# Mutating a nanobody against a rotavirus NSP1 domain

A site that mixes charged side chains, hydrophobic ones and exposed backbone poses a chemical problem: a binder must cover the greasy parts while replacing the water it strips from the polar ones. Here that site was a patch of strands and loops beside a helix end, on the DRBM domain of Rotavirus X non-structural protein 1.

Target: NYIQLLNEHSQRYGFVQPTYEIIAVVSDGHHSYQCTCYYKDMKTQSTGPSKKNAKHQAAEQMFRHQCF

Starting nanobody: EVQLVESGGGLVQPGGSLRLSCAASGFTFRLAALSWVRQAPGKGLEWIGRIWNDGDTNYNPSLKSLVTISRDNSKNTLYLQMNSLRAEDTATYYCARIFAGPGSSPPGLGFYMVYWGQGTTVTVSS

The predicted pose of the binder on its target:
Amino acid sequence: NYIQLLNEHSQRYGFVQPTYEIIAVVSDGHHSYQCTCYYKDMKTQSTGPSKKNAKHQAAEQMFRHQCF
Amino acid sequence: EVQLVESGGGLVQPGGSLRLSCAASGFTFRLAALSWVRQAPGKGLEWIGRIWNDGDTNYNPSLKSLVTISRDNSKNTLYLQMNSLRAEDTATYYCARIFAGPGSSPPGLGFYMVYWGQGTTVTVSS
């Protein structure tokens, strides 16, 4: 669970926890969700069919850039 | 090996303009948000603003009309354009990496400035 892994990383190293911003997006009659993850000095953004899916994808991208 | 090196400071007359530069190395510049901070003589740190990797900016509301932050990812360089300078803008200006999330003015700025340069001094005097 990348959301949990980012939280654990922030606690281990003393950073402010990740923040997530989610908005509904409508394009050509399709509904989706865009999530932006902020952690340290980076942001990542993903779109998915549900809020949970979008959030997990944004967290995964952040984890890959920040932690490994 | 993270390095941030500010330049472009100097003496300028009131009403003048100045562009500061920050050369960055030792990290993936294109992914990082970068901030400008200043410290006037005898005063604390004042956050000026931040530019994200995609060009989105957040500014200190009290300075928003006076400054513009930009970046050139191909040159690993951050810029601060300042206009209509006043004596109160006399300060040492720093570029910094601040790990404090998306807020416009992180609380306890010194606790969140993880990498910062040695600064460049701007003096506004007639």

All structures and binding effects below were computed, not measured. Numbering runs sequentially along each chain, with no antibody scheme. Each round mutated the working design, meaning the best nanobody so far.

## Round 1: A32S+A33L+S104G

In CDR1, Ala32 grazed target Asp41, while Ala33 packed against it and shared a backbone hydrogen bond. CDR3's Ser104 had no steady contact. Following these mutations, the predicted complex was less stable. No reliable pose emerged, leaving the cause uncertain.

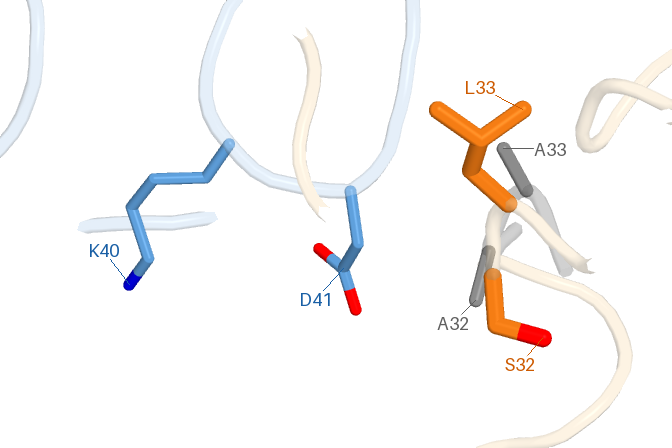
A33L and A32S near target Lys40 and Asp41, with old side chains gray, new ones orange and target residues blue. In every panel, a dashed line is a polar contact in that particular model; the text counts only contacts that most of the models share.

## Round 2: W52M+R97N

CDR2's Trp52 lay against target Tyr38, Met42 and Lys43, and CDR3's Arg97 formed a salt bridge with target Asp41. All told, the variant was predicted to bind far more weakly. It could not be placed confidently, plausibly because a broad ring and a charge pair disappeared together.

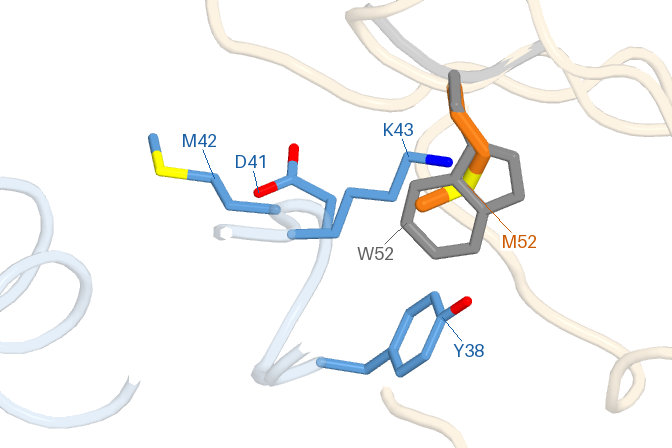
W52M, laid onto the earlier pose, with target Tyr38, Asp41, Met42 and Lys43.

## Round 3: L31F+A33S+I98T

CDR1's Leu31 rested on target Met42 and His65, Ala33 paired with target Asp41, and CDR3's Ile98 brushed target Lys40 and Asp41. Predicted binding improved, and this became the working design.

Phe31 and Thr98 kept their predecessors' partners, while Ser33 added a hydrogen bond to the target Asp41 backbone. The pose shifted: binder Asn53 now packed against target Met42 and hydrogen-bonded to the Lys43 backbone, while binder Trp52 and Tyr112 left target Met42 and Val16, respectively. The broader ring and new hydroxyl may both have helped.

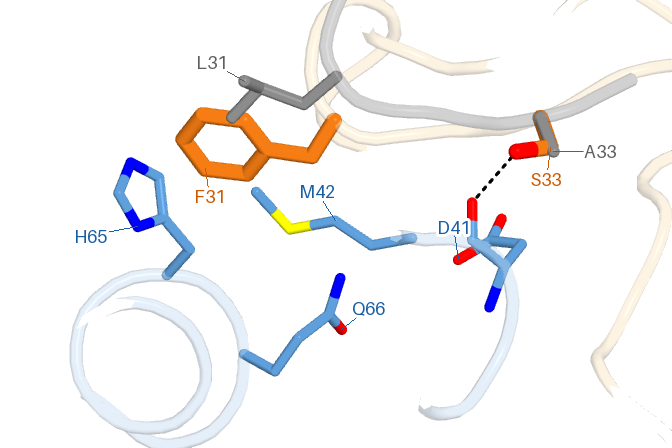
L31F and A33S with target Asp41, Met42, His65 and Gln66.

## Round 4: F31E

Phe31 sat against target Met42 and His65. The variant's computed affinity came out behind the working design's. Glu31 still touched Met42 and hydrogen-bonded to His65, but that probably did not repay losing the ring and partly desolvating a charge.

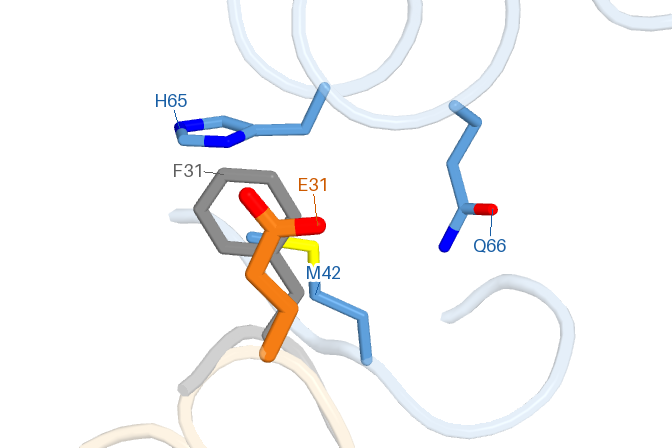
F31E with target Met42, His65 and Gln66.

## Round 5: F31L+R97G

These mutations replaced the ring on target Met42 and His65 and the arginine paired with target Asp41. The modelled hold became far looser. No dependable pose resulted; the missing salt bridge was a likely contributor, though not separable from F31L.

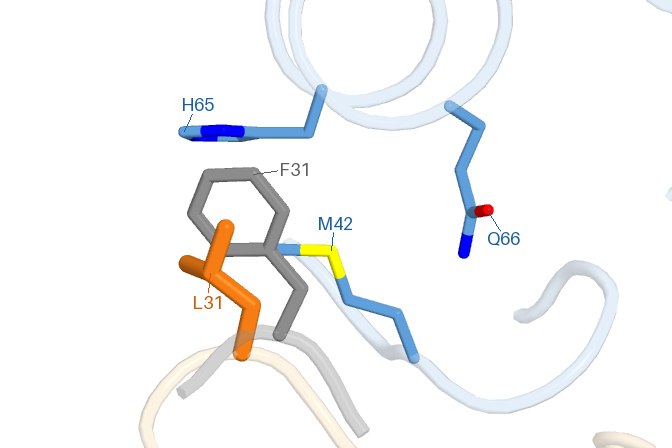
F31L with target Met42, His65 and Gln66.

## Round 6: F31T+F99V+P102Y

Phe31 covered target Met42 and His65. In CDR3, Phe99 lay against target Phe15, Lys40 and Asp41, and Pro102 against target Val16. The predicted effect was strongly unfavorable. The pose was uncertain, but shrinking both aromatics probably sacrificed packing.

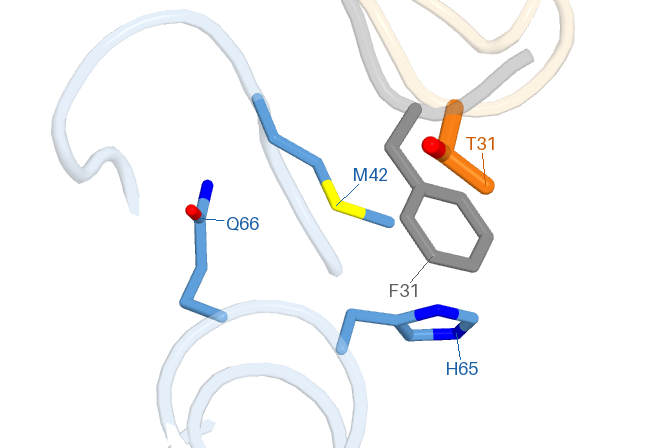
F31T with target Met42, His65 and Gln66.

## Round 7: T98H+A100E

Thr98 skimmed target Lys40 and Asp41, while CDR3's Ala100 touched target Tyr38 and shared a backbone hydrogen bond with Lys40. Following these mutations, the modelled complex was less stable. The contacts persisted, so they did not explain the loss.

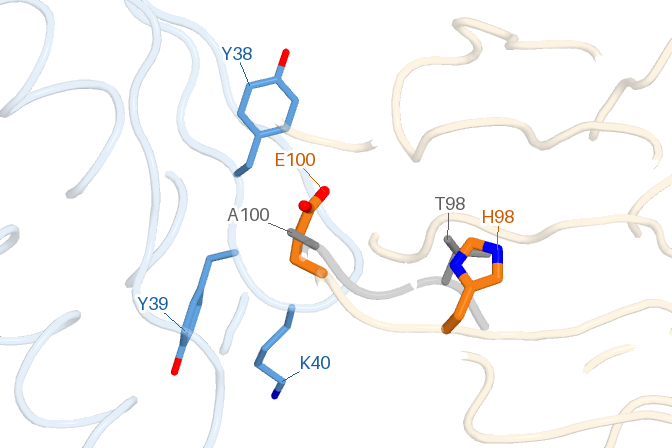
A100E and T98H with target Tyr38, Tyr39 and Lys40.

## Round 8: N53Q+D56L+R97H

In CDR2, Asn53 contacted target Met42 and the Lys43 backbone, and Asp56 paired with that lysine's charge. Arg97 bridged to target Asp41. All told, predicted binding was much weaker. There was no trustworthy pose, perhaps because both charge pairs were disrupted.

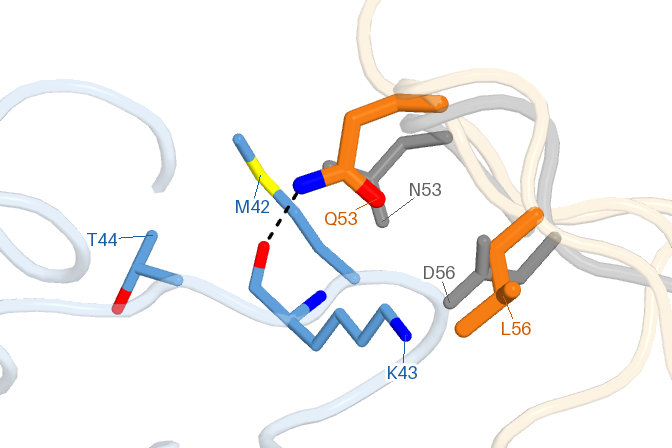
N53Q and D56L with target Met42, Lys43 and Thr44.

## Round 9: F31L+S33L+P107G

Phe31 met target Met42 and His65, Ser33 hydrogen-bonded to target Asp41, and CDR3's Pro107 leaned on target Glu21 and Tyr38. Predicted binding suffered badly. No pose was convincing; losing the ring, the hydroxyl or proline's rigidity could each have mattered.

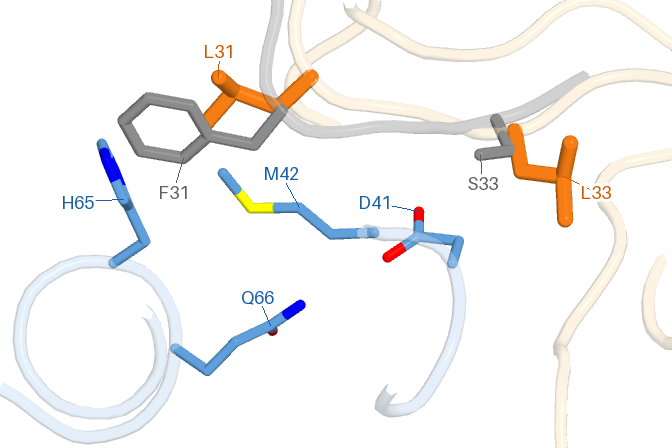
F31L and S33L with target Asp41, Met42, His65 and Gln66.

## Round 10: A32S+P106G

Ala32 and CDR3's Pro106 only grazed target Asp41 and Glu21, respectively. Computed affinity came out ahead, and both mutations joined the working design. Ser32 stayed marginal, Gly106 had no steady contact, and binder Ser33 gained packing against target Asp41. The loops may have settled better, but the contacts explained little.

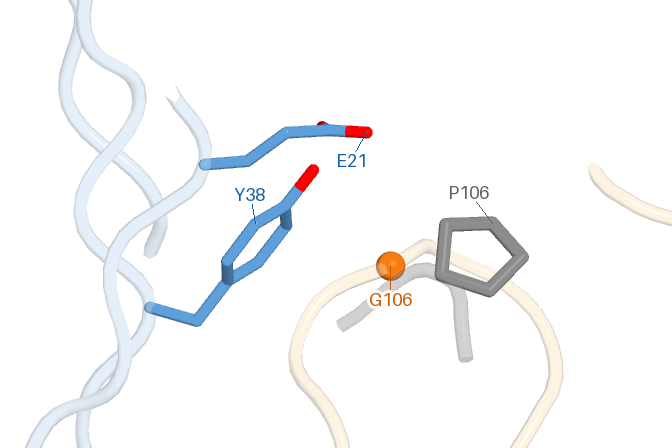
P106G with target Glu21 and Tyr38.

## Round 11: A100V

Ala100 now had just its backbone hydrogen bond with target Lys40. With valine, the modelled hold was tighter, and the mutation was kept.

Val100 preserved that bond and packed against target Tyr38, as did binder Leu109, although binder Phe99 left target Phe15. The branched hydrophobic side chain probably covered the tyrosine better than a methyl group could.

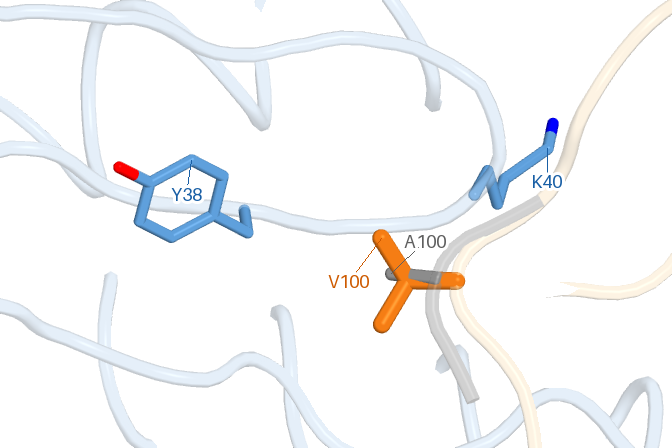
A100V with target Tyr38 and Lys40.

## Round 12: F31L+T98I+G101S

Phe31 touched target Met42 and His65, its backbone now hydrogen-bonding to target Gln66. Thr98 brushed target Lys40 and Asp41, and CDR3's Gly101 brushed target Val16. The predicted effect was unfavorable. Leu31 kept the packing but lost the Gln66 bond, while Ile98 and Ser101 stayed peripheral. Gains elsewhere, including a bond from binder Ser32 to target Asp41, apparently did not compensate.

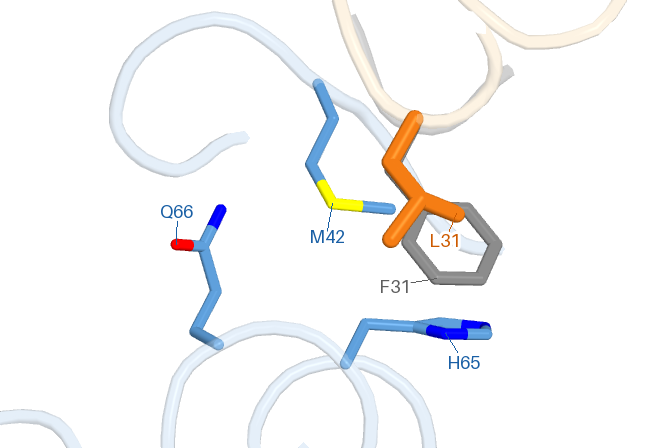
F31L with target Met42, His65 and Gln66.

## Round 13: F31W+P102Y+L109V

Phe31 engaged target Met42, His65 and Gln66, Pro102 met target Val16, and CDR3's Leu109 lay on target Thr19 and Tyr38. Following these mutations, the predicted complex was less stable. Trp31 and Tyr102 retained their packing partners, but the Gln66 bond vanished and Val109 lost steady contact, probably being too short.

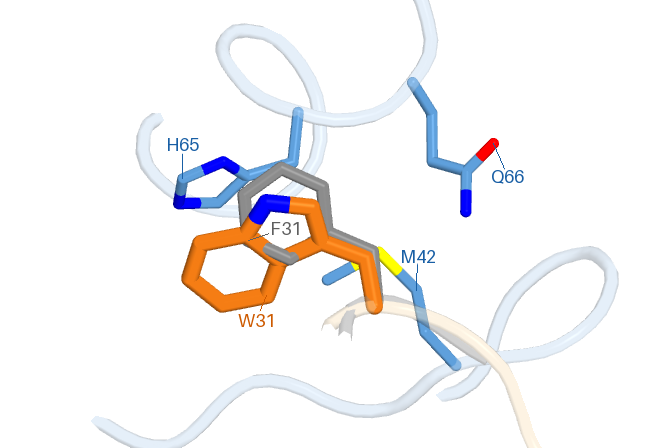
F31W with target Met42, His65 and Gln66.

## Round 14: S33L+N53Q+V100A

Ser33 and Asn53 hydrogen-bonded to the target backbone at Asp41 and Lys43, respectively, and Val100 covered target Tyr38. All told, the variant was predicted to bind far more weakly. Gln53 kept asparagine's contacts, but Leu33 lacked the hydroxyl bond and Ala100 missed Tyr38, making those the likelier causes.

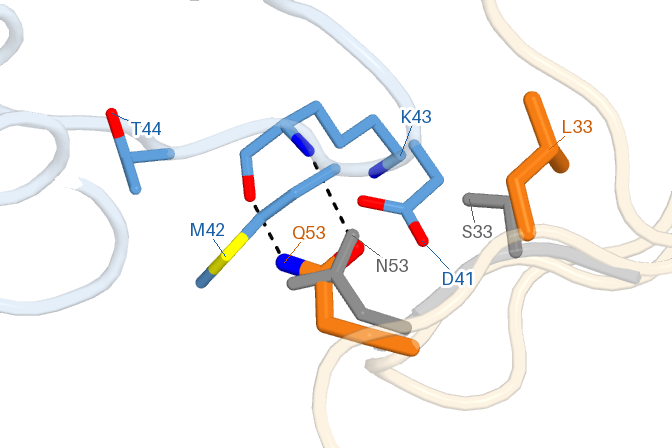
N53Q and S33L with target Asp41, Met42, Lys43 and Thr44.

## Round 15: T28I+V100P+G110S

CDR1's Thr28 and CDR3's Gly110 had no steady contacts, whereas Val100 touched target Tyr38 and bonded to the Lys40 backbone. Predicted binding suffered severely.

Ile28 and Ser110 stayed unengaged. Pro100 rested against Lys40 but lost both valine interactions, and binder Pro102 left target Val16. Proline has no backbone NH to donate and restricts loop shape, which probably broke the pairing.

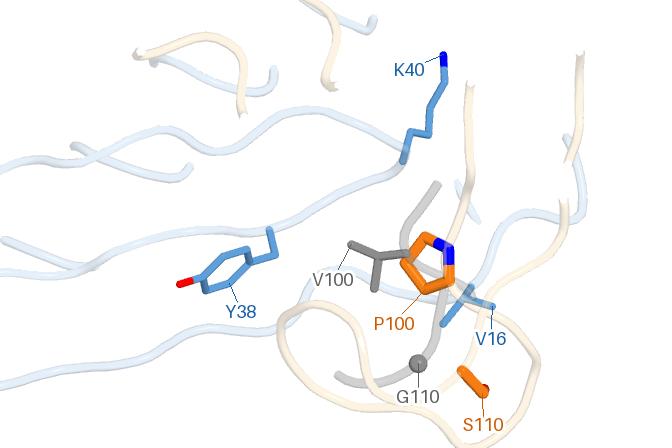
V100P and G110S with target Val16, Tyr38 and Lys40.

## Round 16: S33R

Ser33 bonded to the target Asp41 backbone through its own backbone and its hydroxyl. Computed affinity came out far behind the working design's. Arg33 kept the backbone pairing and packed against Asp41, but lost the hydroxyl bond and formed no salt bridge. Binder Leu109 also left target Tyr38, suggesting that the bulk disturbed the fit.

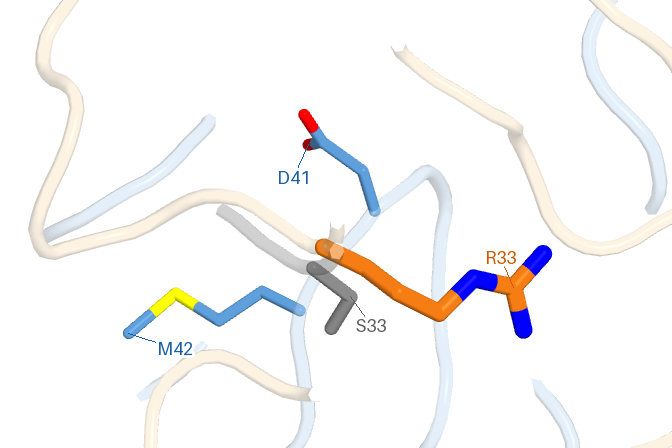
S33R with target Asp41 and Met42.

## Round 17: T28I+G108R+G110S

Thr28 and CDR3's Gly108 and Gly110 all lacked steady target contacts. The modelled hold tightened, and the mutations were kept. None of the new residues engaged the target steadily, although binder Ser104 gained packing against target Thr19. Replacing glycines may have stiffened CDR3, but the contacts did not establish why.

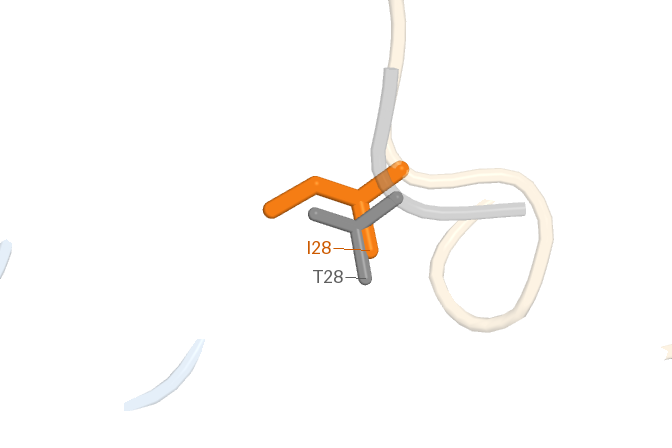
T28I, with no target residue close enough to draw.

## What the predictions favor

Round 17 gave the best design overall, predicted to bind far better than the start and with a confidently modelled interface. It carried T28I+L31F+A32S+A33S+I98T+A100V+P106G+G108R+G110S.

Final nanobody: EVQLVESGGGLVQPGGSLRLSCAASGFIFRFSSLSWVRQAPGKGLEWIGRIWNDGDTNYNPSLKSLVTISRDNSKNTLYLQMNSLRAEDTATYYCARTFVGPGSSGPRLSFYMVYWGQGTTVTVSS

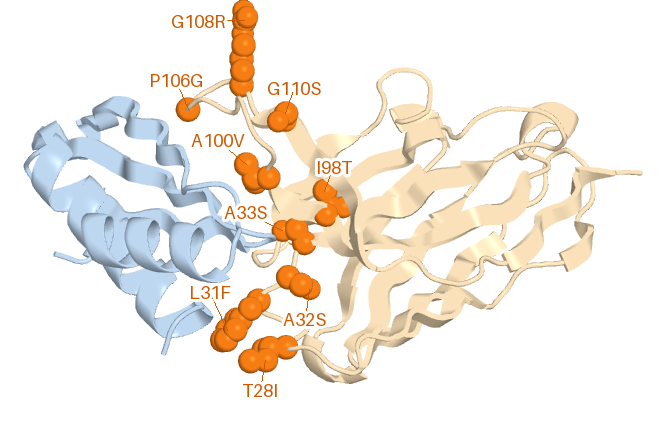
The final complex, with the target pale blue, the binder pale orange and side chains differing from the start as orange spheres.

The predictions favored a binder that hydrogen-bonds to the target backbone from Lys40 to Lys43 and packs hydrophobic groups alongside. That meant a small hydroxyl side chain at binder position 33, valine at 100 against target Tyr38, and phenylalanine at 31 over target Met42 and His65. Binder Arg97 paired with target Asp41, and binder Asp54 and Asp56 with target Lys43. Binder Asn53 added a hydrogen bond, while Trp52, Phe99, Pro102 and Leu109 supplied packing, though none of these charged or supporting residues was mutated alone.

The clearest things to avoid were arginine at 33 and glutamate at 31. Less directly, the combined mutations argued against leucine at 33, proline at 100, and removing the salt bridges or interface aromatics.